# Editing an antibody Fv against a Ner DNA-binding domain

The starting design is an antibody Fv modelled against a Ner winged helix-turn-helix DNA-binding domain-containing protein from Alphaproteobacteria. All structures and binding effects described here are computed, not measured.

Target sequence: MHMGMNSQKTLPTEPHERAVWVLGQLRLRGESYASISRKAGKSRFAARQAMYQPSAELERALADALEMPVHQLFPERFDGKGRRIHQERGAAA

Starting design: VH: EVKLQESGPSLVKPSQTLSLTCSVTGDSIKSNYWSWIRQFPGNRLEYMGFVSYEGNSYYNPSLKSRISITRDTSKNQYYLDLNSVTTEDTAVYYCANGDMDYWGQGTTVTVSS VL: DIELTQSPATLSVTPGNSVSISCRASQSLAESPNDQDLFWYQQKSHESPRLLIKYASTLESGIPSRFSGSGSGTDFTLSINSVETEDLAVYFCQQAFSGLWTFGGGTKLEIK

Binder residues are marked VH or VL and numbered sequentially along each chain, rather than by an antibody convention.

The Fv sits across the target stretch from K42 to A56. In the middle, VL F39, VL A96, VL W101 and VH D99 gather around target F45, which lies in a helix. VH Y53 covers target K42, S43 and A46, VH Y33 and VH F50 meet target Q49, and the rest of CDR-H2 follows the target from Y52 to A56. On the light-chain side, VL E31 and VL D37 form salt bridges with target R48, while VL F97 rests against target L23. Each mutant is made from, and compared with, the best design so far, called the working design.

Mutant 1. The VH Y53L variant is predicted to be a weaker binder than the working design. In CDR-H2, the tyrosine lies against target K42 and A46 and hydrogen bonds to the side chain and backbone of S43. Leucine keeps only the K42 contact. VH D99 picks up a hydrogen bond to target S43, but this apparently cannot replace the ring and its hydroxyl. Tyrosine stays.

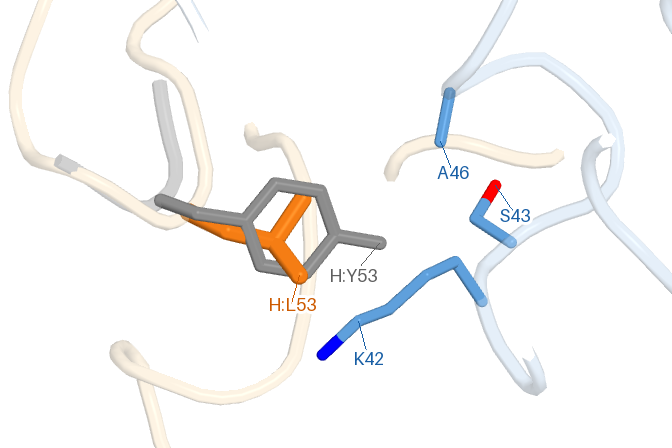
VH Y53L beside target K42, S43 and A46, with the old side chain gray, the new one orange and target residues blue. In every panel, a dashed line is a polar contact in that particular model; the discussion ignores those that don't recur across predictions.

Mutant 2. Here's what VH D99T does: it lowers predicted affinity. The CDR-H3 aspartate touches target R44 and F45 and hydrogen bonds to the R44 backbone, whereas threonine retains only F45. VL D35 gains a salt bridge to target R44, but contacts with target L23, A46 and A56 are lost elsewhere. An acid probably suits this spot beside an arginine, and it is kept.

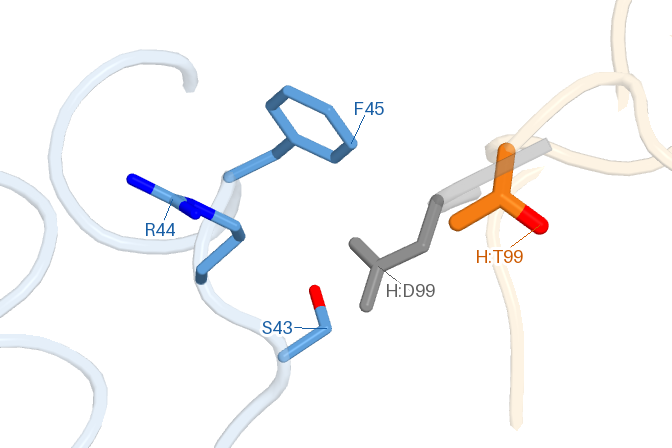
VH D99T with target S43, R44 and F45.

Mutant 3. For VL F97W, modelled binding to the target is lower. Either ring at this CDR-L3 position leans on target L23, and the backbone hydrogen bond to target R48 persists. Elsewhere, VH D99 loses touch with target F45. The bulkier indole may fit less comfortably, but the contacts do not clearly explain the result. The edit is dropped.

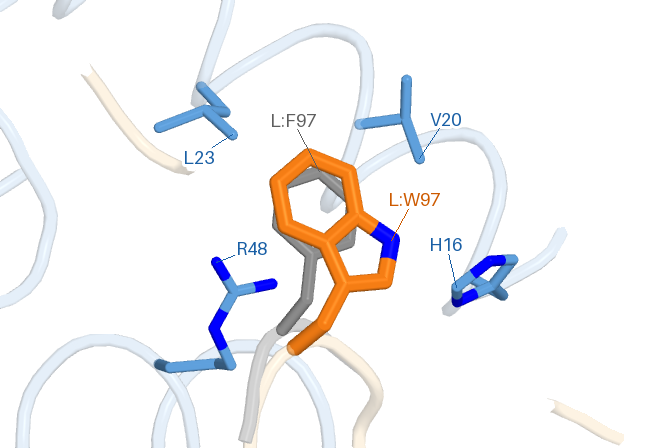
VL F97W with target H16, V20, L23 and R48.

Mutant 4. VL E31D makes essentially no difference to predicted complex formation. The shorter CDR-L1 acid gives up contacts with target L23, R27 and Y33, and VH D99 loses some of its own. Aspartate still forms the salt bridge to target R48 and the hydrogen bond to the A34 backbone, and it now bonds to S32. This suggests that the carboxylate matters more than its reach. The working design keeps glutamate.

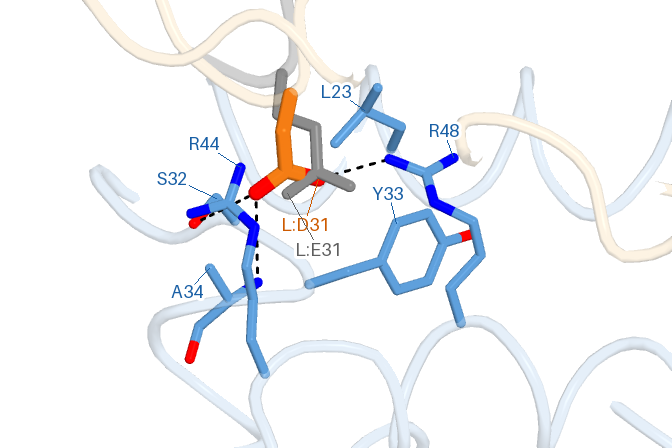
VL E31D with target L23, S32, Y33, A34, R44 and R48.

Mutant 5. The computed outcome of VH Y58S for engagement of the target is a large loss. This CDR-H2 tyrosine lays its ring against target Y52 and Q53, a surface that serine is probably too small to cover. The mutant cannot be placed reliably on the target, so its contacts are unknown. Tyrosine remains.

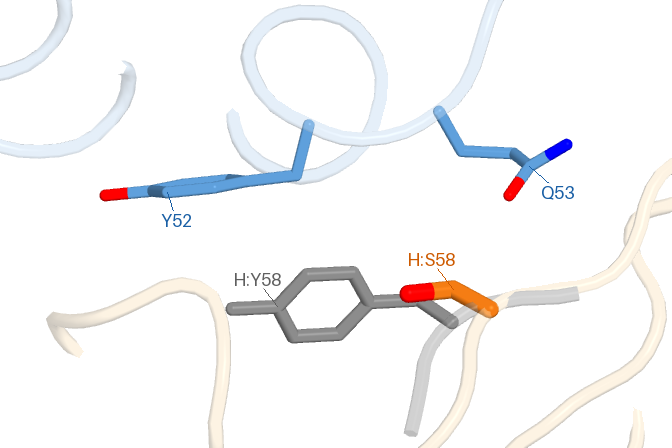
VH Y58S with target Y52 and Q53.

Mutant 6. The VL G99S variant is expected to be a far weaker binder than the working design. The glycine, in CDR-L3, hydrogen bonds through its backbone to target Y52. No trustworthy arrangement emerges for serine. Glycine allows close approaches and backbone angles that other residues resist, so even a small side chain may upset this loop. Glycine is retained.

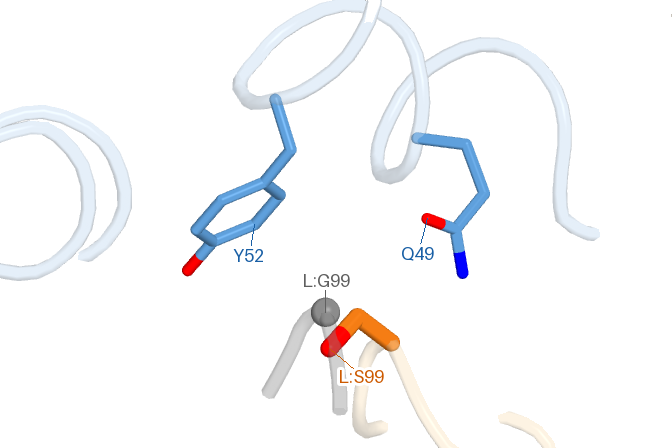
VL G99S with target Q49 and Y52.

Mutant 7. Here's what VH D99G does: it reduces computed affinity. Glycine removes the side chain that sits against target R44 and F45, and may also loosen CDR-H3, although the mutant's position on the target is uncertain. Together with the threonine result, this points to a preference for aspartate, which stays.

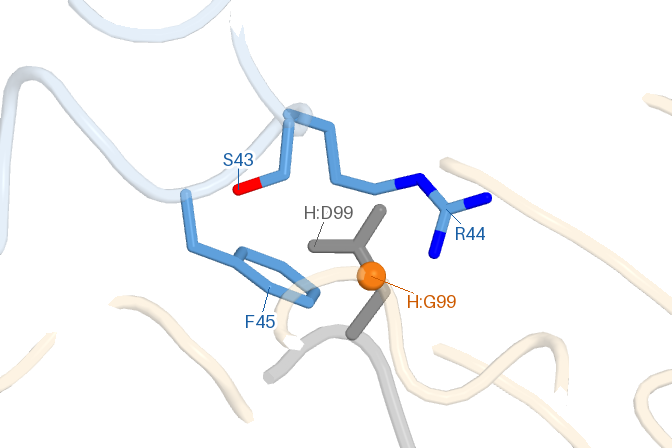
VH D99G with target S43, R44 and F45.

Mutant 8. For VH E54W, predicted binding is much lower. The CDR-H2 glutamate touches target S55 and hydrogen bonds to the backbone of A56, where a helix begins. Exposed backbone amides at the start of a helix often welcome an acid, and a bulky, neutral indole is plausibly a poor substitute. The mutant has no dependable pose in which to check this, and is set aside.

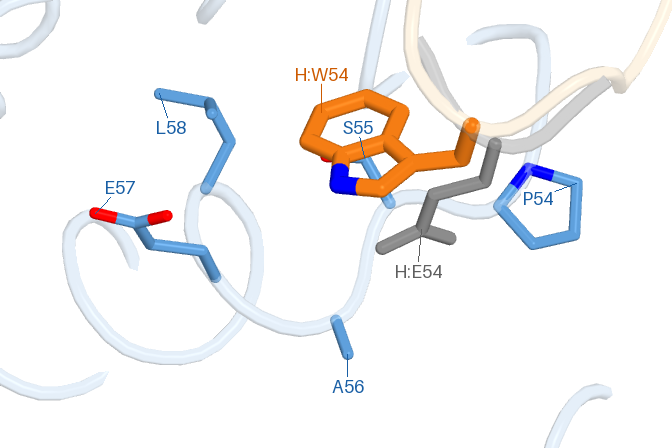
VH E54W, laid onto the earlier design's pose, with target P54, S55, A56, E57 and L58.

Mutant 9. VL F97E brings a large loss in modelled complex formation. Phenylalanine offers target L23 a hydrophobic face, whereas glutamate would put a charge beside that leucine. The new contacts cannot be read with confidence. Since tryptophan also falls short, the site seems to prefer a nonpolar group of about phenylalanine's size. The working design is unchanged.

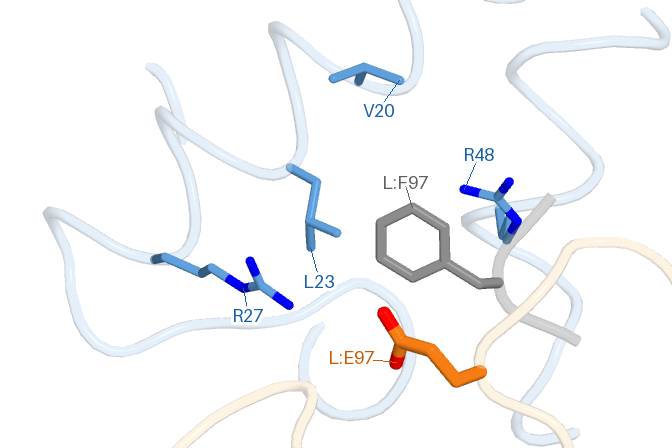
VL F97E with target V20, L23, R27 and R48.

Mutant 10. The predicted outcome of VH G98D is a large loss of engagement. This CDR-H3 glycine only grazes target F45, and the mutant yields no reliable placement. Aspartate may crowd the target, strain the loop or repel the neighbouring VH D99. A residue with little direct contact is not necessarily free to change, and glycine stays.

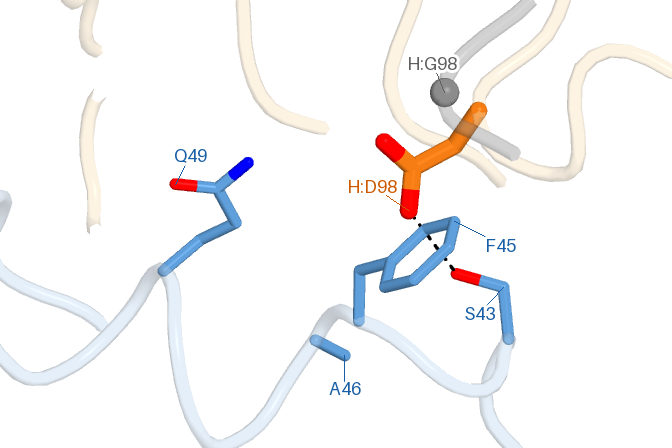
VH G98D with target S43, F45, A46 and Q49.

Mutant 11. The VH F50T variant is predicted to be a stronger binder than the working design. The CDR-H2 phenylalanine presses on target Q49 and Q53, which threonine scarcely reaches. A backbone hydrogen bond to target Q53 moves from VH S57 to VH N56, while VH D99 trades its contact with target F45 for one with S43 and a further hydrogen bond to R44. Removing the ring may let the loops settle better against this polar surface. VH F50T enters the working design.

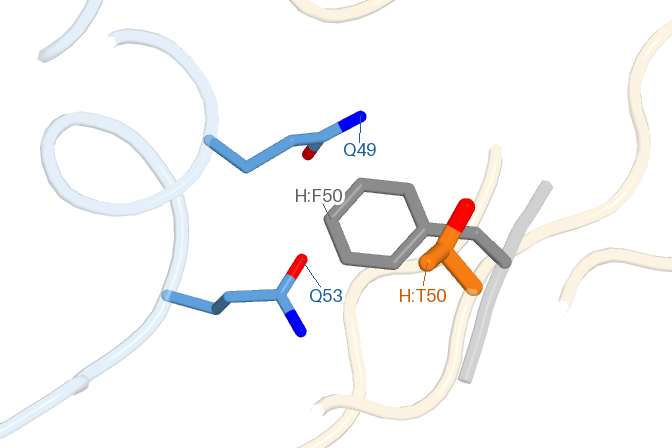
VH F50T with target Q49 and Q53.

Mutant 12. Here's what VL A96F does: it lowers expected affinity. The CDR-L3 alanine touches target F45, and its backbone now hydrogen bonds to target R48. Phenylalanine spreads over F45, R48 and Q49 but loses that bond. Although VH E54 gains a hydrogen bond to target S55, others to target Y33, R44 and A46 disappear. The added bulk probably disturbs the surrounding fit, and alanine is kept.

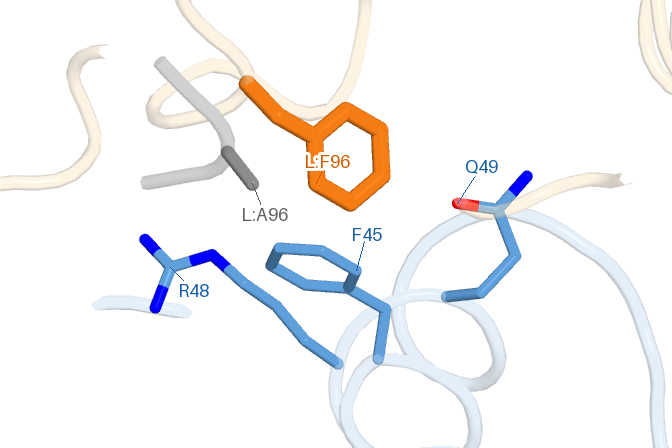
VL A96F with target F45, R48 and Q49.

Mutant 13. For VH E54Q, computed binding is lower. Glutamine stays against target S55 but neither touches A56 nor bonds to its backbone. Because glutamine is nearly the same size as glutamate, this suggests that the negative charge helps at the start of the target helix, a reading consistent with the tryptophan mutant. Glutamate remains.

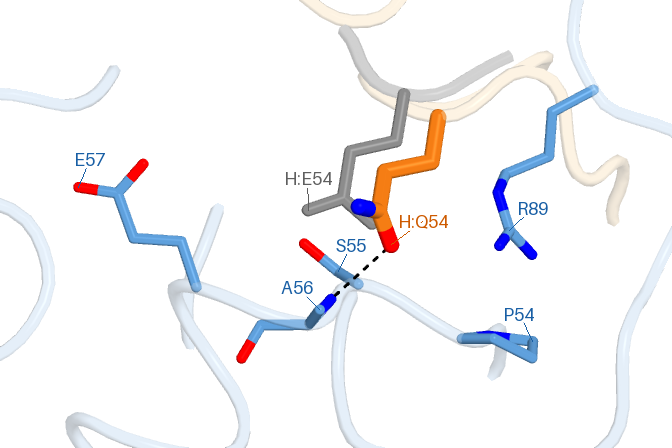
VH E54Q with target P54, S55, A56, E57 and R89.

Mutant 14. VL F39Y leaves predicted complex formation about the same. In the working design, this CDR-L1 ring contacts target R44 and F45. Tyrosine holds only F45, and VH D99 loses its contact with target S43 and its bond to the R44 backbone. An aromatic ring against F45 appears sufficient, with no evident benefit from the hydroxyl. The edit is not adopted.

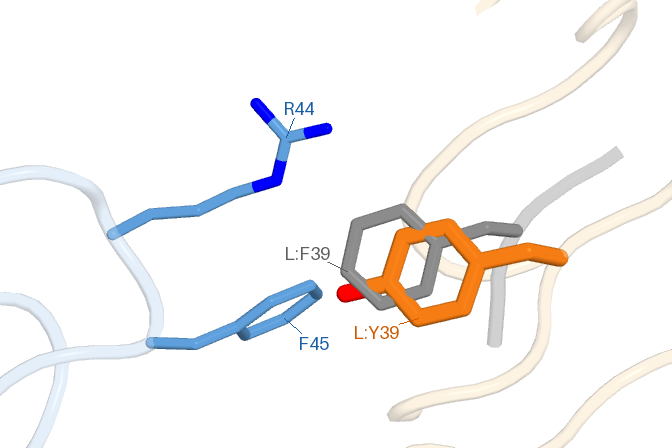
VL F39Y with target R44 and F45.

Mutant 15. The modelled outcome of VH Y33L for engagement of the target is an improvement. The CDR-H1 tyrosine lies against target A46 and Q49 and hydrogen bonds to the A46 backbone. Leucine instead nestles among target S43, F45 and A46. New hydrogen bonds link VH E54 to target S55, the VH Y58 backbone to target Q53, and the VH G98 backbone to target S43, though VH E54 no longer rests on target A56. A compact hydrophobic residue may allow closer seating. VH Y33L is carried forward with VH F50T.

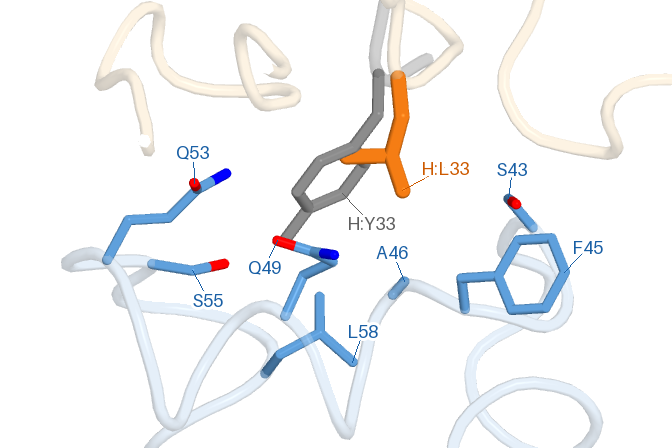
VH Y33L with target residues including S43, F45, A46 and Q49.

Mutant 16. The VL A96F variant, now made alongside VH Y33L, is predicted to be a far weaker binder than the working design. The ring again reaches target F45, R48 and Q49, and this time the backbone bond to R48 survives, so losing that bond cannot explain both results. VH L33 comes away from target F45, VH N56 stops resting on target P54, and VH Y58 loses its bond to target Q53. Crowding that displaces VH would fit both mutants. Alanine stays.

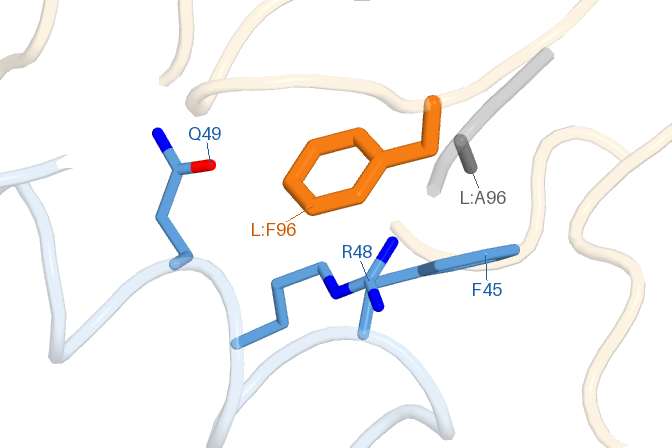
VL A96F with target F45, R48 and Q49.

Mutant 17. Here's what VL A30E does: it raises predicted affinity. The CDR-L1 alanine merely brushes target L23 and R27, while glutamate reaches R27 and forms a salt bridge. VL D35 and VL D37 also gain salt bridges to target R44, and VH Y53 bonds to target S43. In exchange, VH L33 leaves target S43 and A46, and VH G98 loses its bond to S43. Better charge pairing with the target's arginines is the likely benefit, and the edit is kept.

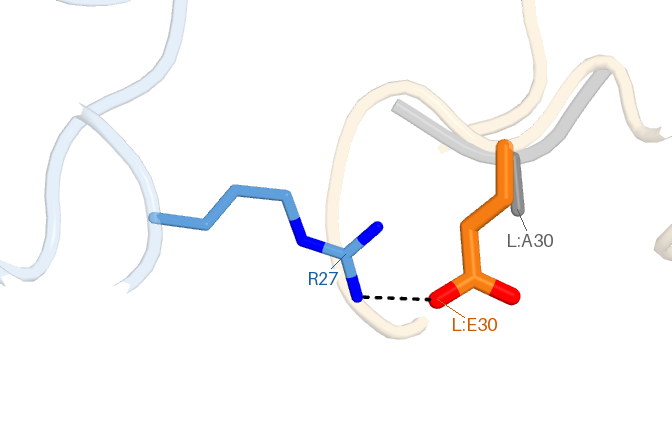
VL A30E with target R27.

The best design overall combines VH Y33L/F50T with VL A30E. It is predicted to bind far better than the starting design, and its interface is modelled with confidence.

Final design: VH: EVKLQESGPSLVKPSQTLSLTCSVTGDSIKSNLWSWIRQFPGNRLEYMGTVSYEGNSYYNPSLKSRISITRDTSKNQYYLDLNSVTTEDTAVYYCANGDMDYWGQGTTVTVSS VL: DIELTQSPATLSVTPGNSVSISCRASQSLEESPNDQDLFWYQQKSHESPRLLIKYASTLESGIPSRFSGSGSGTDFTLSINSVETEDLAVYFCQQAFSGLWTFGGGTKLEIK

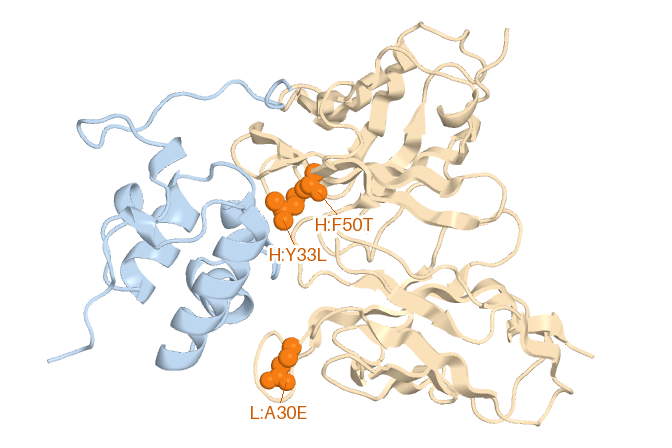
The whole final complex, with the target pale blue, the binder pale orange and the side chains of VH Y33L/F50T and VL A30E as orange spheres.

Against this target, the predictions favor a snug hydrophobic surround for target F45, supplied by VH L33 and VL F39, A96 and W101. Tyrosine is tolerated at VL 39, but VL 96 does better small. They also favor an acidic CDR-L1 facing the target's arginines: VL E30 pairs with target R27, VL D35 and D37 with target R44, and VL E31 and D37 with target R48. Either acid serves at VL 31.

Around that centre, the preferred residues are tyrosine at VH 53 for target K42, S43 and A46, tyrosine at VH 58 for target Y52 and Q53, and phenylalanine at VL 97 for the patch around target V20 and L23. Glutamate at VH 54 and aspartate at VH 99 outperform the neutral replacements tried, and threonine suits VH 50 better than phenylalanine does.

The predictions argue against adding side chains at VH G98 or VL G99, putting an acid or a larger ring at VL 97, and adding bulk at VL 96. An edit is best judged across the whole interface, since a side chain that touches more of the target can cost its neighbours their contacts.